Scientist: Which surface of the target does this antibody Fv cover? The target is a bacterial NTP pyrophosphohydrolase MazG-like domain-containing protein.

Its sequence is: MKLSELQSHIKEFDYAPEQSEHYFFKLIEEVGELSESIRKGKSGQPTLDELKGSVAEELYDVLYYVCALANIHGVNLEKTHELKEVLNKVKYNR

The starting antibody is: VH: QVQLQESGPGLVKPSQTLSLTCSFSGFSGSISYLSAGWIRQPSGKGLEWLAHINSKDRTNYNPSLKSRLTISKDTSKNQVSLKITSVTAADTAVYFCARLRYRDNALESWGQGTLVTVSS VL: DIQMTQSTSSLSASVGDRVTITCRASQSINSFLNWYQQKPGKAVKLLIYWASRLQSGVPSRFSGSGSGTDYTLTISSLQQEDFATYFCQQDFGHLMTFGQGTKLEIK

The predicted pose of the binder on its target:
């Protein structure tokens, strides 16, 4: 699945542009959950039964809210990556 | 589709522990990823949040009652329980369980409530 | 604690009326505000979440608005089944709190 496809999928089910602060607060909460899952050492690719509280779950929940915020601000993250790569290749001689 | 039903003792003597159970039905699977909570309402009065347990099993308690409250989730029975220790007449109320909405704390579905009276 | 105040405890109205119920938070709650309907002998029903989002299965005559500290629930054309007690609730802080309730009575 491409990142733009994930953004579109999330927009179909969760799109409330009038609630932008709500999405930001949720993002910060999920970063906190990610911090704890790392401290508890639940790394690696989990199965469904192992998903709860894993680093993988919390990484996805963080990404979810990044995508939700991108949607309500009209940002395509794949295109933004392409723009940043143009600048980064010059900046870092890559 | 998810149905909630409270179960409690009806009558409890002062200083005892009040135990409440919320049974979840009407779906296939486990309540492991459900968020649930408890709310009470004394007769003719407003609603008071007591506690909830979220989809990641973090617990949150009303701080004015925190030392007396324990919420727990039993995924094998699809039940969420609340215990209140050292009850007094002030704990007489209708007790509701509720399911919290996905990704927030709105109380999406409520049980019918169960009356608990604290009386000697 | 974030205190929620519903300044009107009781409101009389007739079928067909437009009714507005207000709720004020003691501090900004950034639209983390929900509305509930309570009738005797019935399970409490979620109407509105995120200040303005209509819960599935709730009639479109219900709407919510507001921001910051001030929020409203509006019933655009009151029906017989809408006579009930209405509660606001904030979920911005760690502690969920409810308003005292507004009883909507038949005039």

Colleague: It covers a largely helical, acidic surface and the adjoining loops. VH meets a cluster of carboxylates and the target's Lys52, while VL lies over the target's His22, Phe25 and the loop before them. Numbering is sequential along each chain. All structures and effects on binding here are computed, reflecting how a structure prediction model judges the interface, and none is measured.

Scientist: What happens with glutamine in place of VH Ser32 and leucine in place of VH Arg103?

Colleague: That candidate is predicted to bind more weakly. Ser32 hydrogen-bonds to target Lys52, and Arg103 forms a salt bridge with target Asp61, which leucine cannot do. No reliable pose emerges, so the new contacts are unknown, and the starting design remains the parent sequence.

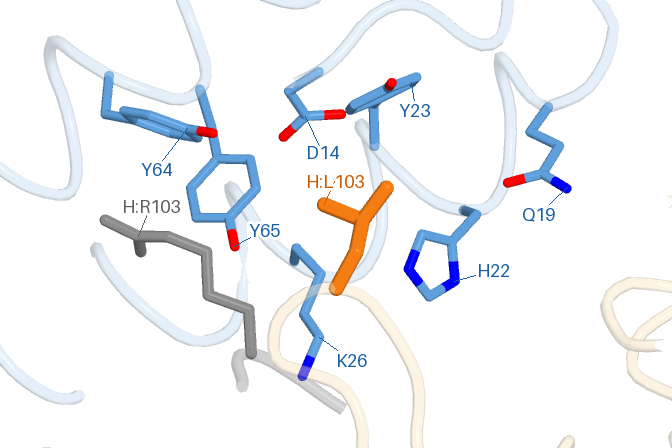
Leucine (orange) in place of VH Arg103 (gray), with target residues in blue, including Lys26, Tyr64 and Tyr65. These views use one predicted model apiece and draw its polar contacts as dashes; a bond that most other predictions lack is treated as absent in the text.

Scientist: And tryptophan in place of VH Ser32, with histidine in place of VL Asn30?

Colleague: These swaps are predicted to strengthen binding, and both carry forward. Trp32 keeps the backbone hydrogen bond to target Lys52 and trades the side-chain one for packing. His30 rests against target Phe25, as asparagine does, and adds a hydrogen bond to target Glu21. Either swap could be responsible.

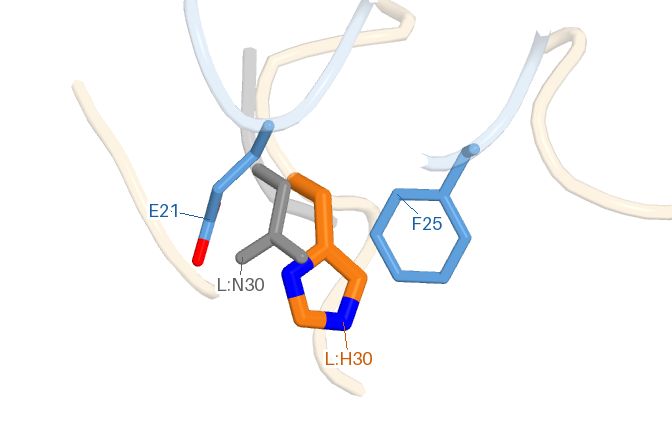
Histidine in place of VL Asn30, beside target Glu21 and Phe25.

Scientist: What about serine back in place of VH Trp32, with isoleucine in place of VH Thr59?

Colleague: This candidate is expected to be a stronger binder and becomes the parent sequence. Serine recovers its side-chain hydrogen bond to target Lys52, but VH Tyr33 loses hold of target Glu57, and neither residue at position 59 steadily touches the target. The contacts leave the gain unexplained.

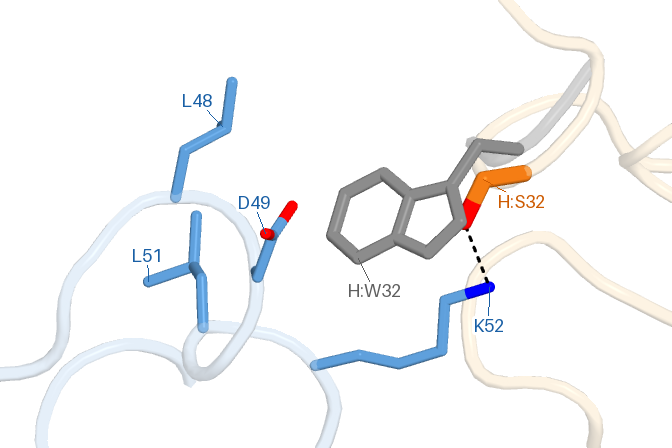
Serine in place of VH Trp32, near target Leu48, Asp49, Leu51 and Lys52.

Scientist: Suppose we have phenylalanine in place of VH Asp57 and tyrosine in place of VL Arg53.

Colleague: The pair is predicted to destabilize the complex greatly, so the parent sequence stands. Asp57 pairs with target Lys52, and Arg53 with target Glu18. The candidate cannot be placed with confidence, but neutral rings would forfeit those salt bridges.

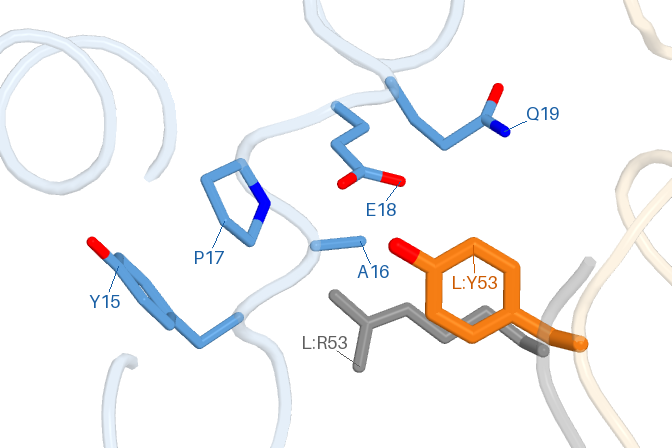
Tyrosine in place of VL Arg53, by the target stretch from Tyr15 to Gln19.

Scientist: How does proline in place of VH Lys56 fare, with alanine in place of VL Arg53?

Colleague: It is predicted to bind far more weakly and is dropped. Lys56 sits among the target's Glu30, Glu33, Glu58 and Asp61, bridging to each. The new pose is uncertain, but removing positive charge from both chains plausibly suits this acidic surface poorly.

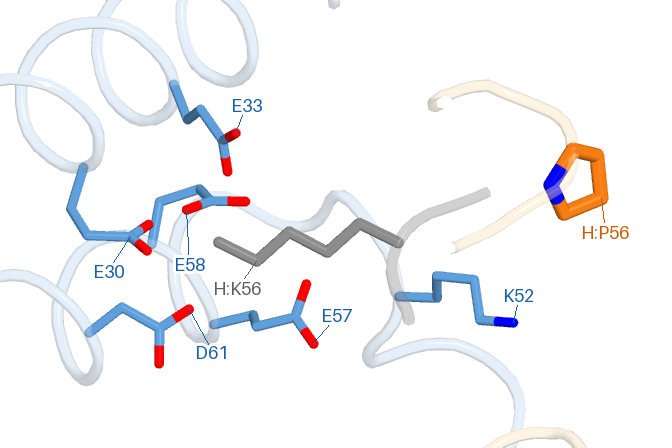
Proline in place of VH Lys56, laid onto the parent pose near target Glu30, Glu33, Glu58 and Asp61.

Scientist: And tyrosine in place of VH Asp104, with glutamine in place of VL Arg53?

Colleague: Predicted binding is about unchanged, and neither swap is kept. Asp104 only grazes the target, whereas tyrosine hydrogen-bonds to its Asp14 and lies against its Lys26 and Tyr65. Glutamine still touches target Ala16 but loses arginine's bonds to Glu18 and the Tyr15 backbone. Gain and loss may cancel.

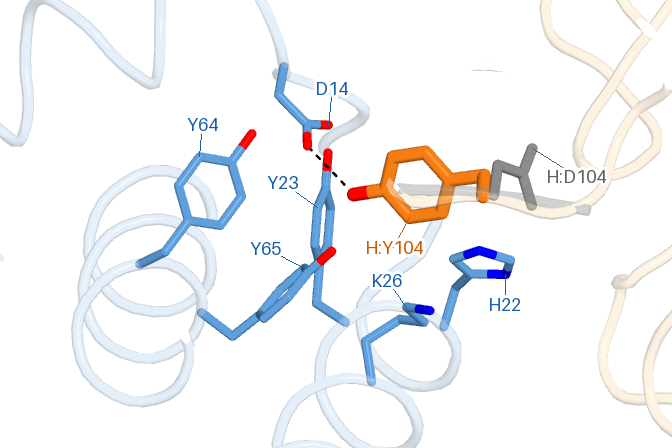
Tyrosine in place of VH Asp104, with target Asp14, Lys26 and Tyr65.

Scientist: What of threonine in place of VH Asn105 and asparagine in place of VL His30?

Colleague: Together they are predicted to weaken binding, so both are discarded. VH position 105 has no steady target contact either way. His30 hydrogen-bonds to target Glu21 and leans on Phe25, while asparagine merely brushes them, which makes the VL swap the likelier cause.

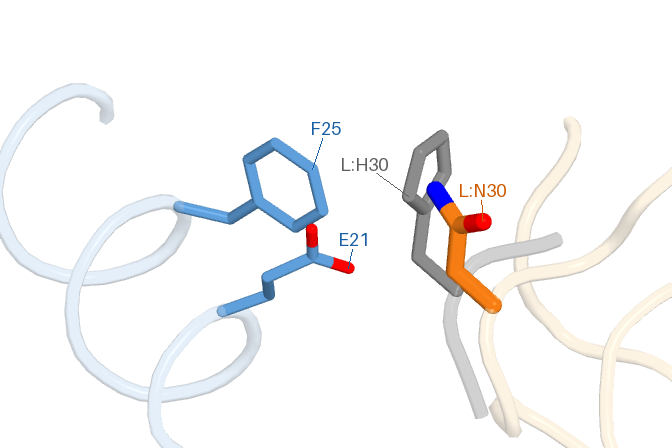
Asparagine in place of VL His30, beside target Glu21 and Phe25.

Scientist: What follows from glycine in place of VH Lys56 and tyrosine in place of VL Arg53?

Colleague: That is expected to be a much weaker binder, and the parent sequence stays. There is no trustworthy pose, but glycine offers the target's carboxylate cluster no side chain, and tyrosine has no charge for its Glu18. Their separate costs are unknown.

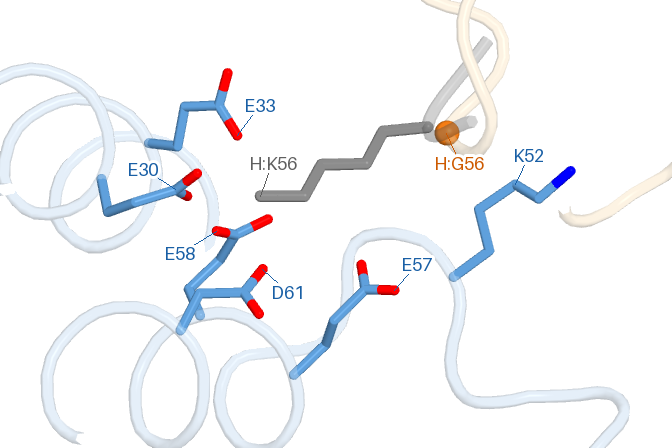
Glycine in place of VH Lys56, laid onto the parent pose among target Glu30, Glu33, Glu58 and Asp61.

Scientist: And lysine in place of VH Arg58, with tyrosine in place of VL Trp50?

Colleague: This candidate is predicted to bind more weakly and is set aside. Lysine preserves the salt bridges to target Glu33 and Glu36. Tyrosine holds target Gln19 and His22 but loses tryptophan's packing against Ala16 and Tyr23, suggesting that the smaller ring covers too little.

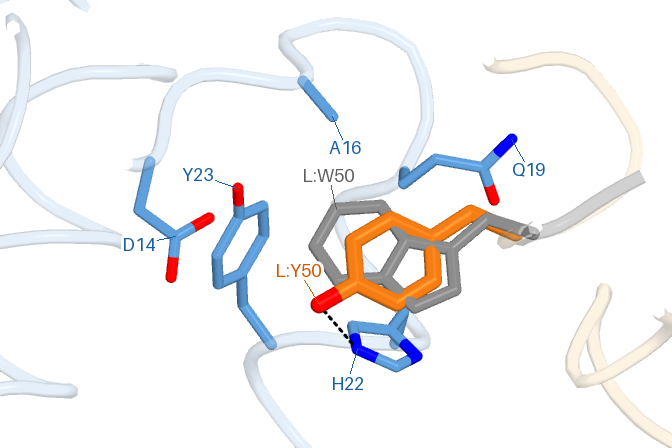
Tyrosine in place of VL Trp50, with target Ala16, Gln19, His22 and Tyr23.

Scientist: How about threonine in place of VL Trp50 and leucine in place of VL Arg53?

Colleague: They are predicted to destabilize the complex, and neither is retained. Threonine no longer reaches target Ala16 or Tyr23, or hydrogen-bonds to His22. Leucine touches target Ala16 but lacks arginine's polar bonds. New contacts from VL His30 and Ser31 apparently fail to compensate.

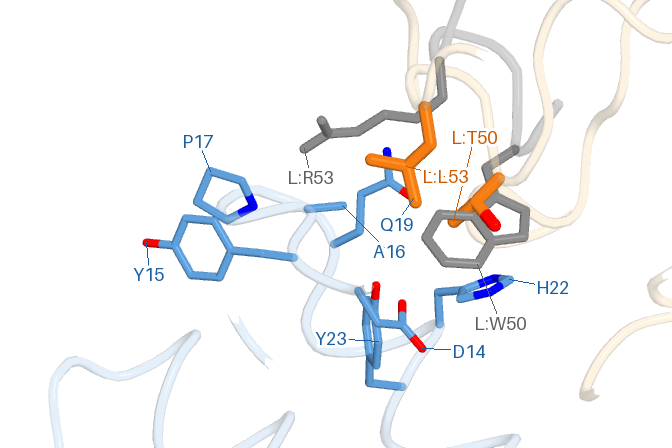
Threonine in place of VL Trp50 and leucine in place of VL Arg53, near target Ala16, Gln19 and His22.

Scientist: What happens with aspartate in place of VH Ser32 and tryptophan in place of VH Arg103?

Colleague: These swaps are predicted to weaken binding sharply, leaving the parent sequence as it is. Tryptophan cannot reproduce arginine's salt bridge to target Asp61, and aspartate may disturb the hydrogen bonding to target Lys52. Without a dependable pose, both ideas are tentative.

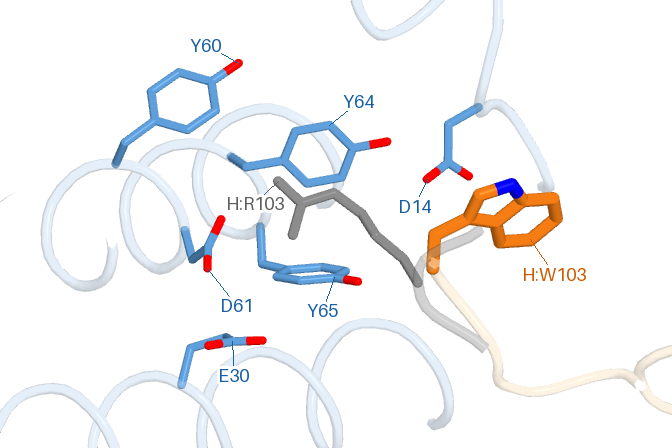
Tryptophan in place of VH Arg103, laid onto the parent pose by target Asp61, Tyr64 and Tyr65.

Scientist: And asparagine in place of VH Arg103, with tyrosine in place of VL Phe32?

Colleague: The candidate is predicted to bind about as tightly, and is not adopted. Asparagine gives up the bridge to target Asp61 but hydrogen-bonds to target Asp14 and Tyr65, so other polar contacts may substitute for the charge. Tyrosine, like phenylalanine, lies against target His22 and Phe25.

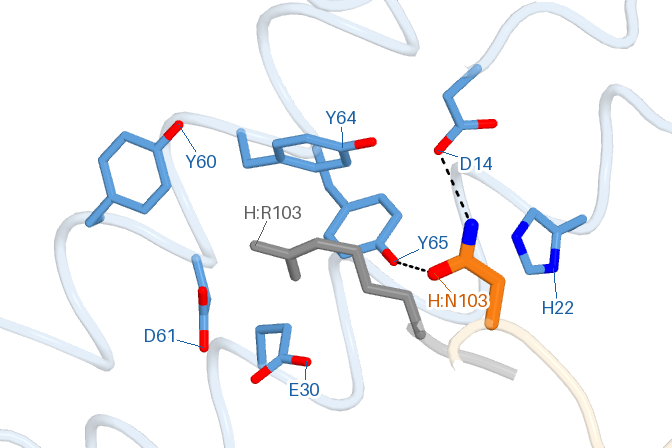
Asparagine in place of VH Arg103, with target Asp14, Asp61 and Tyr65.

Scientist: What about arginine in place of both VL His30 and VL Trp50?

Colleague: It is expected to be a weaker binder, so the parent sequence holds. Arg30 forms a salt bridge with target Glu21 but leaves Phe25. Arg50 bridges to target Asp14 but stops packing against Ala16, Gln19 and Tyr23. Ring packing seems worth more here than added charge.

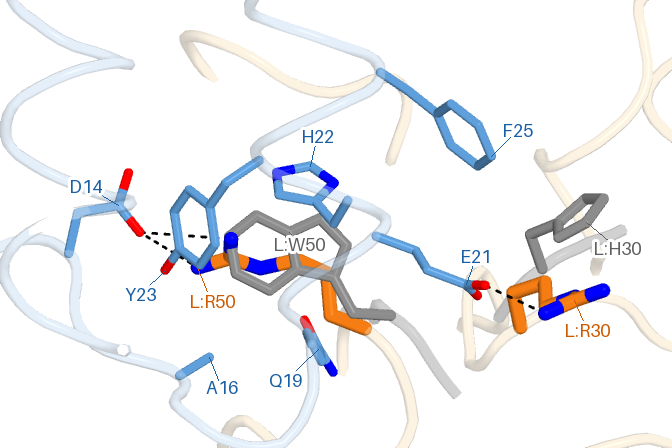
Arginine in place of VL His30 and VL Trp50, near target Asp14, Glu21, His22 and Phe25.

Scientist: Suppose we have phenylalanine in place of VH Tyr33 and glutamine in place of VH Arg58.

Colleague: That candidate is predicted to bind far more weakly and is dropped. Its pose is unresolved, but phenylalanine lacks the hydroxyl for tyrosine's hydrogen bonds to the target backbone at Leu48 and Lys52. Glutamine lacks the charge that pairs with target Glu33 and Glu36. Either loss could matter.

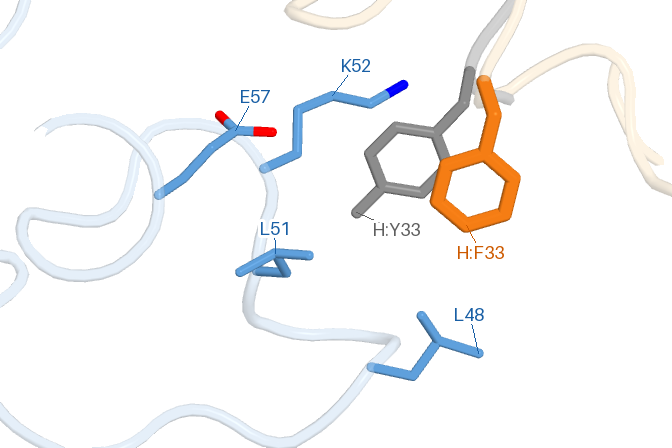
Phenylalanine in place of VH Tyr33, laid onto the parent pose near target Leu48 and Lys52.

Scientist: And tyrosine in place of VH Asp104, with asparagine in place of VL Ser31?

Colleague: The pair is predicted to destabilize the complex severely, and is discarded. Tyrosine now bonds to and rests on target His22, which aspartate only skims, while asparagine loses serine's faint touch on target Gln19. VL Phe32 loses target His22, and VL Trp50 loses its Ala16 packing and Gln19 backbone bond, so disruption of that aromatic patch may be the cause.

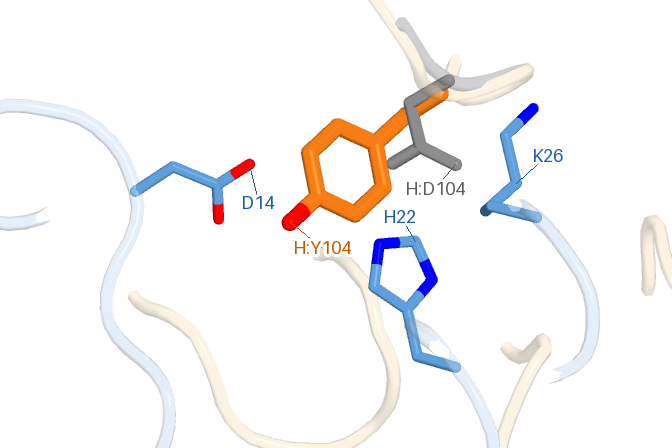
Tyrosine in place of VH Asp104, with target Asp14, His22 and Lys26.

Scientist: What of tryptophan in place of VH Tyr33 and aspartate in place of VH Leu100?

Colleague: This candidate is predicted to bind more tightly and becomes the parent sequence. Tryptophan exchanges tyrosine's hydrogen bonds to the target backbone for broader packing across target Leu51, Lys52 and Glu57. VH Arg103 loses its backbone bond to target Lys26. The larger ring may explain the gain, though position 100, without steady target contact before or after, could act indirectly.

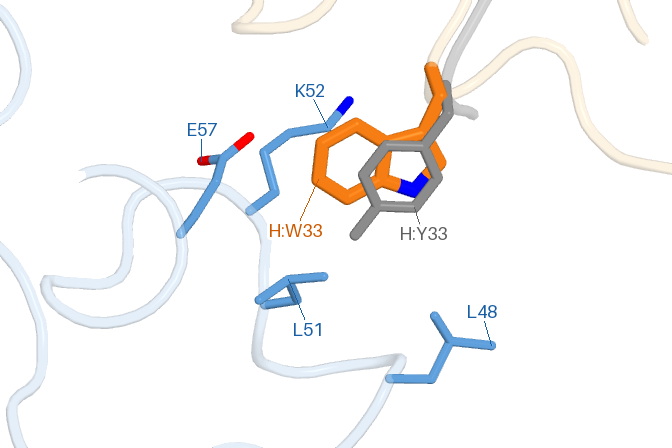
Tryptophan in place of VH Tyr33, beside target Leu51, Lys52 and Glu57.

Scientist: Which design is best overall?

Colleague: That one, which differs from the start by VH Trp33, Ile59 and Asp100 and VL His30. It is predicted to bind far more tightly than the starting antibody, with moderate confidence in the modelled interface.

Its sequence is: VH: QVQLQESGPGLVKPSQTLSLTCSFSGFSGSISWLSAGWIRQPSGKGLEWLAHINSKDRINYNPSLKSRLTISKDTSKNQVSLKITSVTAADTAVYFCARDRYRDNALESWGQGTLVTVSS VL: DIQMTQSTSSLSASVGDRVTITCRASQSIHSFLNWYQQKPGKAVKLLIYWASRLQSGVPSRFSGSGSGTDYTLTISSLQQEDFATYFCQQDFGHLMTFGQGTKLEIK

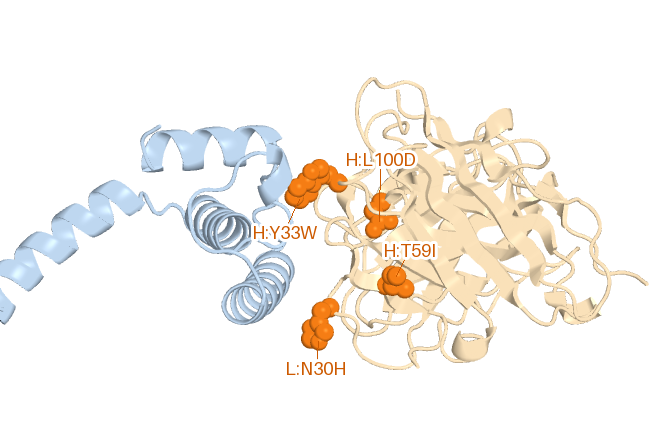
The whole final complex, with the target pale blue, the binder pale orange and side chains that differ from the start as orange spheres.

Scientist: So what does this target want from a binder?

Colleague: In VH, the predictions favor complementary charge: Lys56 and Arg58 facing the target's acidic helices, and Asp57 facing its Lys52, with Ser32 hydrogen-bonding and Trp33 packing alongside. VH position 103 appears to suit a polar side chain, arginine or possibly asparagine, over leucine or tryptophan.

In VL, they favor rings: His30, Phe32 and Phe92 around target Phe25, and a broad Trp50 spanning target Ala16, Gln19, His22 and Tyr23, with VL Arg53 pairing with target Glu18. Because the swaps come in pairs, these preferences are inferences. The predictions argue against removing the interface's charged anchors, shrinking VL Trp50 or trading the VL rings for extra salt bridges.